Engineer: The target is a site-specific integrase from Halobacteria, possibly a single domain of it: MSLEPIDAESALELYLADKENELSEASLKGHKYRLGHFVRWCDEQEIENLNTLTGRQLHRYRLWRREDGDLNKVSEKTQMDTLRVFIRWLESIDGVEQDLSQKVLSPSITPDETSET

The starting minibinder is: SKEERLEVIKRFFALMLKKMKQYLEESKEYKKLAEKASGEEREKYLRKAERAGRKAEDVFYTMLLAIRIFS

Structure prediction before any mutation:
Amino acid sequence: MSLEPIDAESALELYLADKENELSEASLKGHKYRLGHFVRWCDEQEIENLNTLTGRQLHRYRLWRREDGDLNKVSEKTQMDTLRVFIRWLESIDGVEQDLSQKVLSPSITPDETSET
Amino acid sequence: SKEERLEVIKRFFALMLKKMKQYLEESKEYKKLAEKASGEEREKYLRKAERAGRKAEDVFYTMLLAIRIFS
């Protein structure tokens, strides 16, 4: 199976166009905003073709984004959940390796866990 | 609707063509800068020109992929 070359900026525009009939206008705007950070990060890291994107790089993005936006756990979870959806979509068009979305991890949000430790 | 979907598709391709044109112009400008530079500076500009050219090529391949997705 060969992967389709695609950059992050073009991928986001294609994703939004493809999802226009599936997501509300509000959801599309939210996805565009949140995924825009990933596109900016790819540019800063000189990641020009998503075909070689790895789980290790996605973990680095999670850490970078947390610091970049001074995100709390709720915001970080939202950002990473949106990224997982986008990565899963990239799998569906052969833009990234299969199962890469399973390596997009989100923080756990449990009040008991944070309050008791 | 069919009309709304077609409009979305038209906007997407218009945007992609604009991006491709912008990357080609960027590549051209870096080549001009390389002509005026030497040593490490020249090599830096040549690499930037090549990178911009690859981005334009990737936009083109994305448009081909989009034809399959939207058809």

Analyst: All structures and binding outcomes here are computed predictions, not assay measurements.

Engineer: What happens with K to F at position 55, in the binder's second helix?

Analyst: K55 rests against target E48. The replacement ranks worse. F55 still touches E48, but binder R51 no longer packs there, and a neutral ring probably suits this acidic spot less than lysine does. The starting design remains the running best.

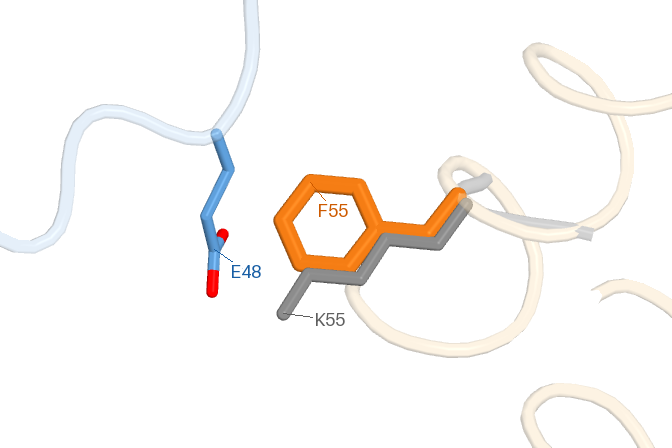
K to F at position 55 by target E48, with the old binder overlaid on the new pose: old side chain gray, new orange, target residues blue. Dashes in these pictures mark polar contacts in a single prediction; the description keeps to bonds found in a majority of the models.

Engineer: And F to I at position 12, in the first helix?

Analyst: F12 lies across target E13, L14 and A17. Predicted affinity falls sharply. Isoleucine misses E13, and binder V8 loses target A17 and E20, suggesting that the broad ring helps seat this helix.

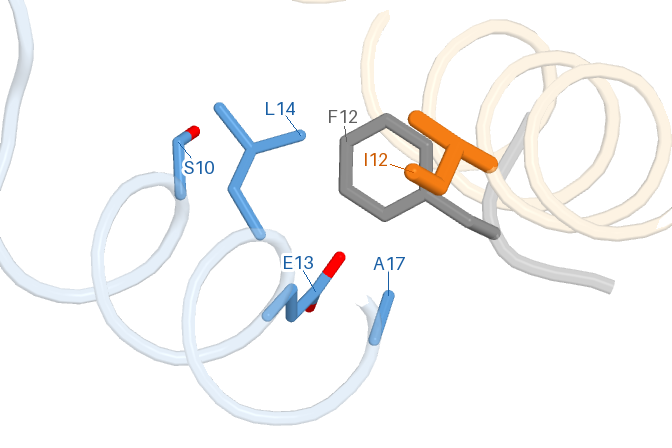
F to I at position 12, with target S10, E13, L14 and A17.

Engineer: What about A to V at position 66?

Analyst: A66, in the second helix, only grazes target L14. The modelled interface deteriorates badly, and no reliable pose emerges. There may be no room for a branched side chain.

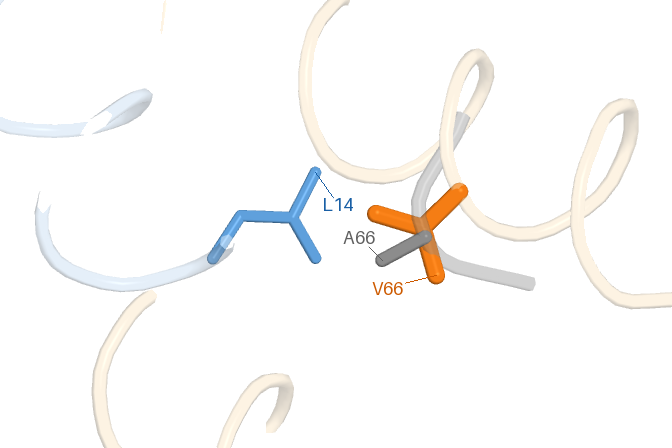
A to V at position 66, near target L14.

Engineer: Suppose we combine M to Y at position 16 with A to Y at position 66.

Analyst: M16 sits against target S10 and E13, while A66 brushes L14. The pair ranks far worse, with no dependable pose. Crowding is plausible, but either ring could be responsible.

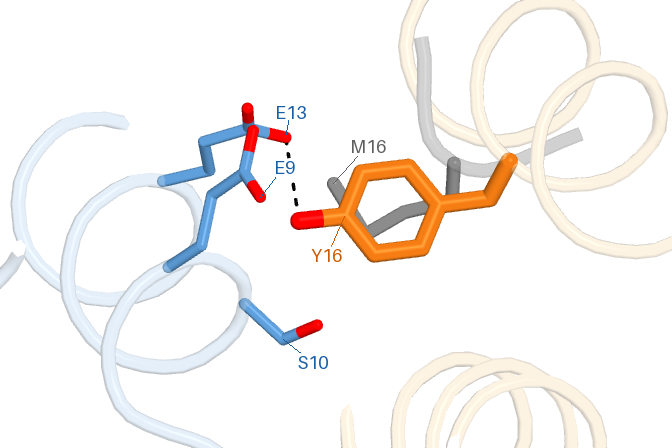
M to Y at position 16, with target E9, S10 and E13.

Engineer: How do A to S at position 37 and F to E at position 70 fare?

Analyst: A37 is in a loop with no lasting target contact, and F70 covers target L14 and A17. Together, the replacements are predicted to strengthen binding and become the running best. S37 makes no steady contact, and E70 lies near target D18, a like charge, so neither explains the gain directly. It may come from the first helix, where binder R5 now hydrogen-bonds to the backbone of target A17 and binder R11 forms a salt bridge with target E20.

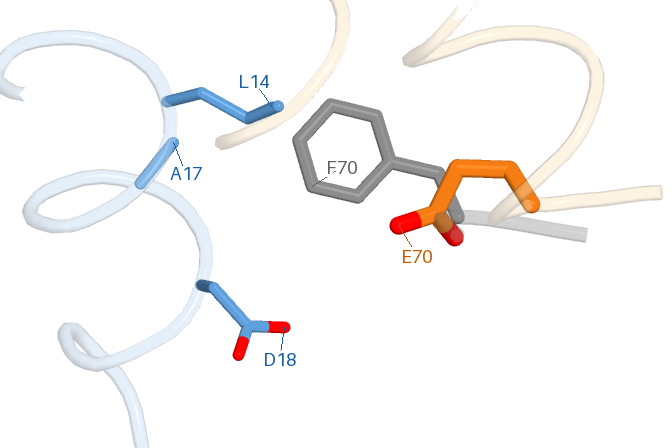
F to E at position 70, with target L14, A17 and D18.

Engineer: What does K to E at position 19 do?

Analyst: K19, in the first helix, forms a salt bridge with target E9 and leans on E13. Predicted affinity drops steeply, and the binder has no convincing placement. Reversing the charge likely turns attraction to those glutamates into repulsion.

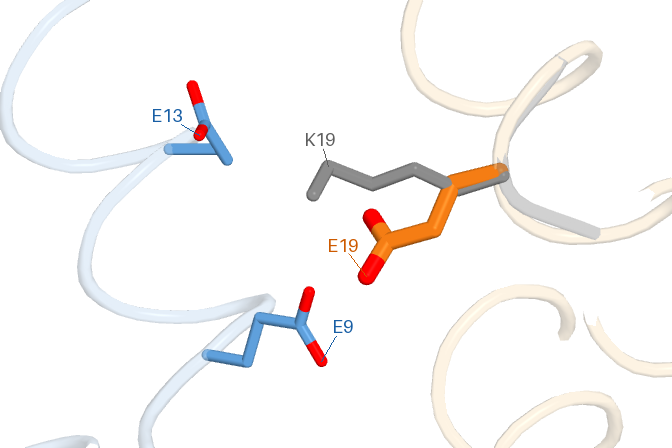
K to E at position 19, overlaid on the earlier pose, with target E9 and E13.

Engineer: And D to G at position 58?

Analyst: D58, in the second helix, presses against target D7, acid against acid. The modelled interface improves, making this the running best. Glycine only skims target D7 and S10, so the benefit probably comes from removing repulsion.

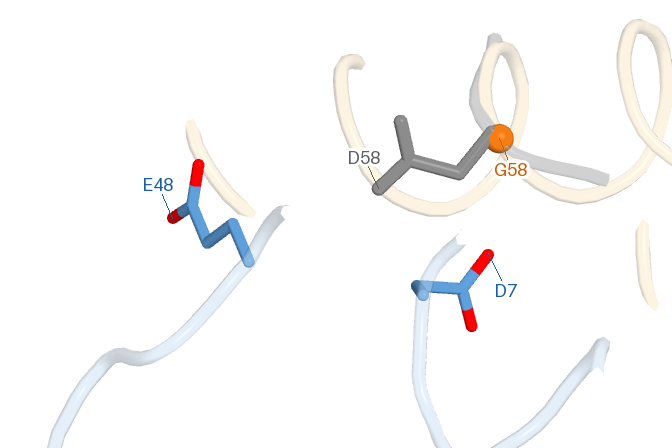
D to G at position 58, with target D7 and E48.

Engineer: Take E to D at position 4 together with V to E at position 59.

Analyst: Binder E4 has no stable contact, and V59 lightly touches target D7 and S10. This step ranks worse. D4 stays uninvolved, while E59 brings negative charge near target E9. That repulsion is the likelier cause, though it isn't isolated.

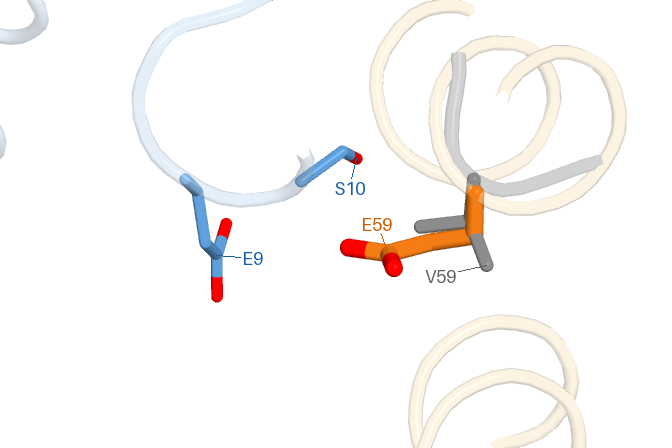
V to E at position 59, with target E9 and S10.

Engineer: What of V to K at position 8 with K to D at position 55?

Analyst: V8 nestles against target A17 and E20, and K55 now pairs with target D43. The combination is predicted to weaken binding greatly, leaving no trustworthy pose. Lost nonpolar packing, an acid facing D43, or both could account for it.

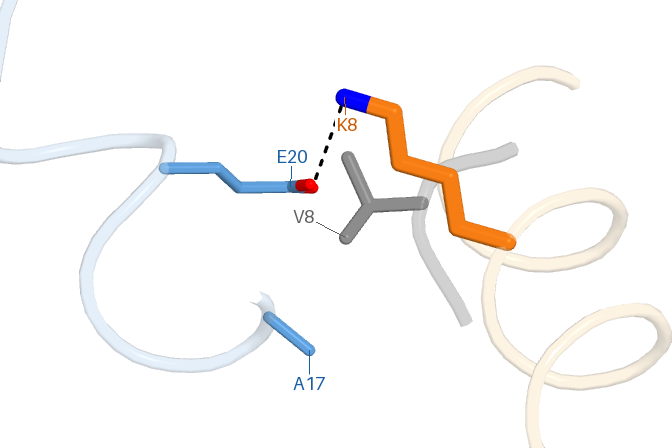
V to K at position 8, with target A17 and E20.

Engineer: How about K to Y at position 19 and L to K at position 65?

Analyst: K19 engages target E9 and E13, and L65, in the second helix, lies against target E4. The design ranks far worse, and its pose is uncertain. Tyrosine cannot keep the salt bridge, and lysine may fit leucine's place poorly, but their effects can't be separated.

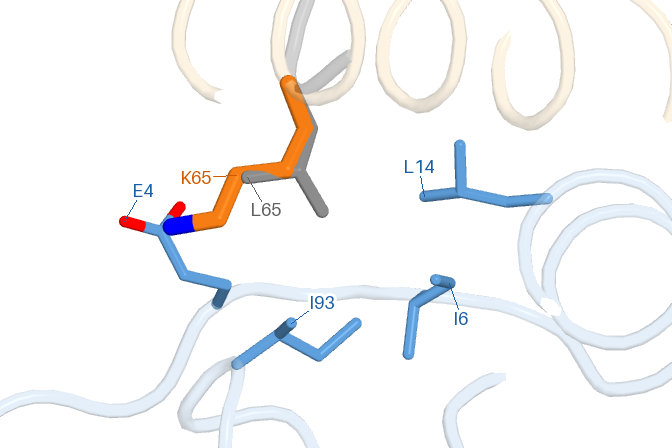
L to K at position 65, overlaid on the earlier pose, with target E4, I6, L14 and I93.

Engineer: What comes of M to E at position 20 plus Y to R at position 61?

Analyst: Neither original residue holds a steady target contact. Predicted affinity rises, and the running best takes both replacements. Binder E20 stays out of the interface, but R61 packs against target P5 and hydrogen-bonds to its backbone. Binder K19 also gains a salt bridge to target E13. Arginine's reach toward this loop plausibly helps, although the pair shares the credit.

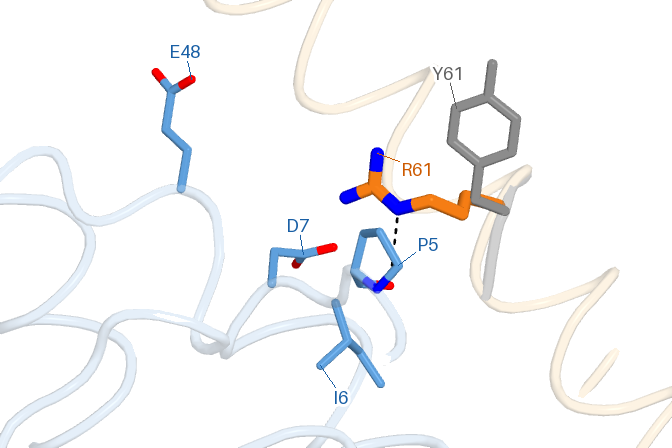
Y to R at position 61, with target P5, I6, D7 and E48.

Engineer: And R to N at position 47 with I to K at position 69?

Analyst: Both are in the second helix, where R47 has no regular partner and I69 contacts target I93. The ranking is essentially unchanged, so the running best stays. N47 finds no partner either, while K69 forms a salt bridge with target D18, perhaps offsetting the lost hydrophobic contact.

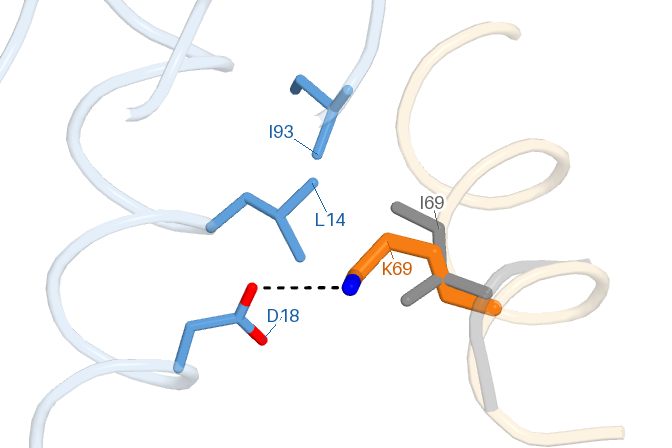
I to K at position 69, with target L14, D18 and I93.

Engineer: What does M to Y at position 16 do alone?

Analyst: M16 still lies on target S10 and E13. The modelled interface deteriorates severely, with no credible pose. Tyrosine is therefore enough to disrupt the model, probably because its rigid ring cannot fit where flexible methionine does.

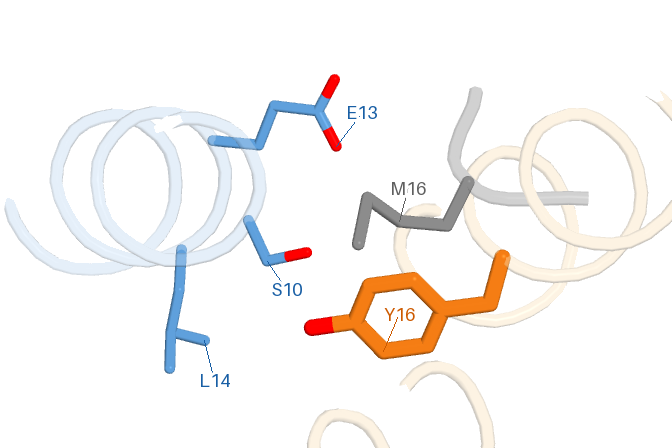
M to Y at position 16, with target S10, E13 and L14.

Engineer: How does R to Q at position 11 compare?

Analyst: R11 makes a salt bridge with target E20. Predicted affinity holds about level, and the running best keeps arginine. Glutamine has no persistent contact, so that bridge seems to contribute little.

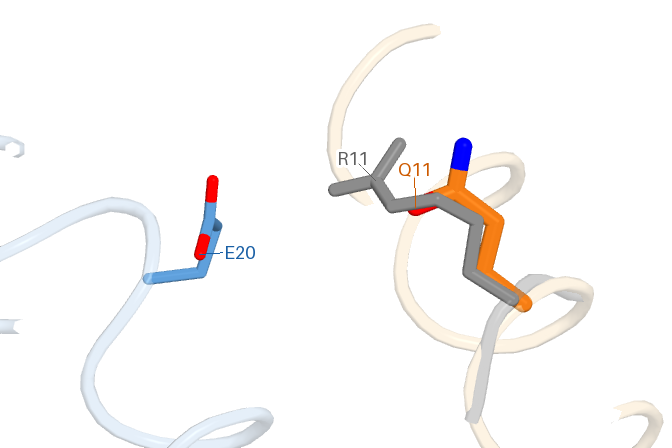
R to Q at position 11, near target E20.

Engineer: Consider F to R at position 12 with T to Q at position 62.

Analyst: F12 spans target E13, L14 and A17, and T62, in the second helix, meets S10 and L14. This step ranks much worse. The binder shifts: R12 touches target L14 and pairs with D18, while Q62 reaches I6 and the backbone of P5. Binder V8 loses target A17 and E20, as it did with isoleucine at 12. The new polar contacts apparently cannot make up for the original packing.

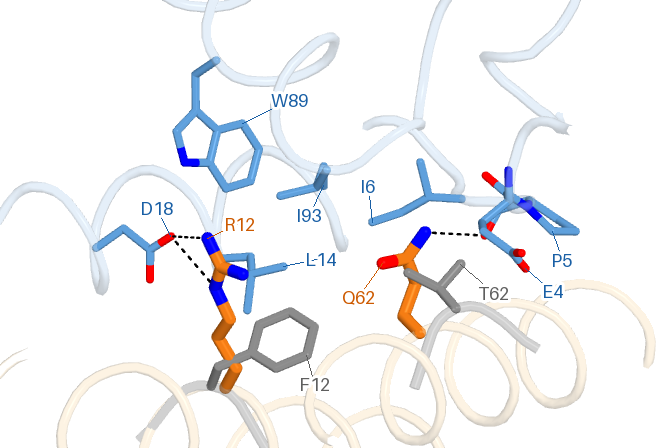
F to R at position 12 and T to Q at position 62, with the old binder overlaid on the new pose, among target E4, P5, I6, L14, D18, W89 and I93.

Engineer: And K to I at position 19 with R to N at position 51?

Analyst: K19 bridges to target E9 and E13. R51 bridges to target D43 and E48, hydrogen-bonds to the D43 backbone and touches E46. Predicted affinity falls heavily, and no clear pose is found. Both replacements remove positive charge from acidic patches, so either may contribute.

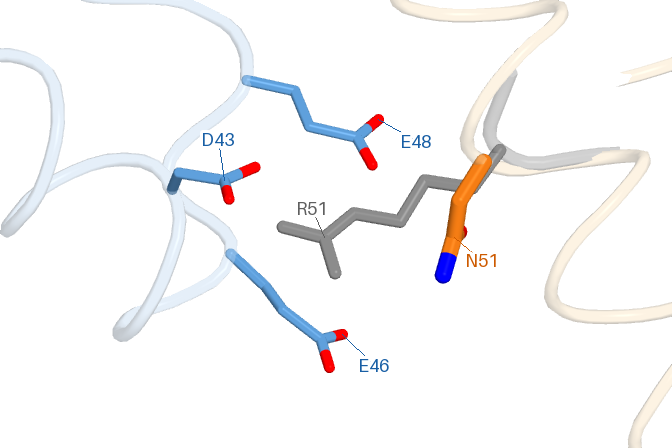
R to N at position 51, overlaid on the earlier pose, with target D43, E46 and E48.

Engineer: Which design comes out best overall?

Analyst: The one carrying M to E at position 20, A to S at 37, D to G at 58, Y to R at 61 and F to E at 70. It ranks far better than the start, with a confidently predicted interface: SKEERLEVIKRFFALMLKKEKQYLEESKEYKKLAEKSSGEEREKYLRKAERAGRKAEGVFRTMLLAIRIES

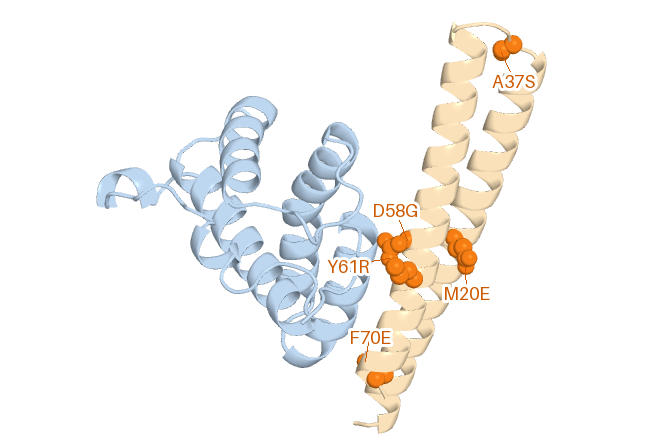
The final complex, with the target pale blue, the binder pale orange and side chains that differ from the start as orange spheres.

Engineer: What does this target want from a binder?

Analyst: The predictions favor nonpolar packing flanked by positive charge. Against the target helix running from S10 to A17, they favor an aromatic ring at binder position 12, flexible methionine at 16 and small alanine at 66. Binder V8, T62 and L65 also pack against the target, though each was replaced only in a pair.

Around that center, the models favor lysine at 19 for target E9 and E13, basic residues at 51 and 55 for target D43 and E48, and probably arginine at 61 for the P5 backbone. Positions 11 and 69 appear more tolerant. The predictions argue against extra bulk at 16 or 66, losing the ring at 12, and acids facing target D7 or E9 from positions 19, 58 and probably 59.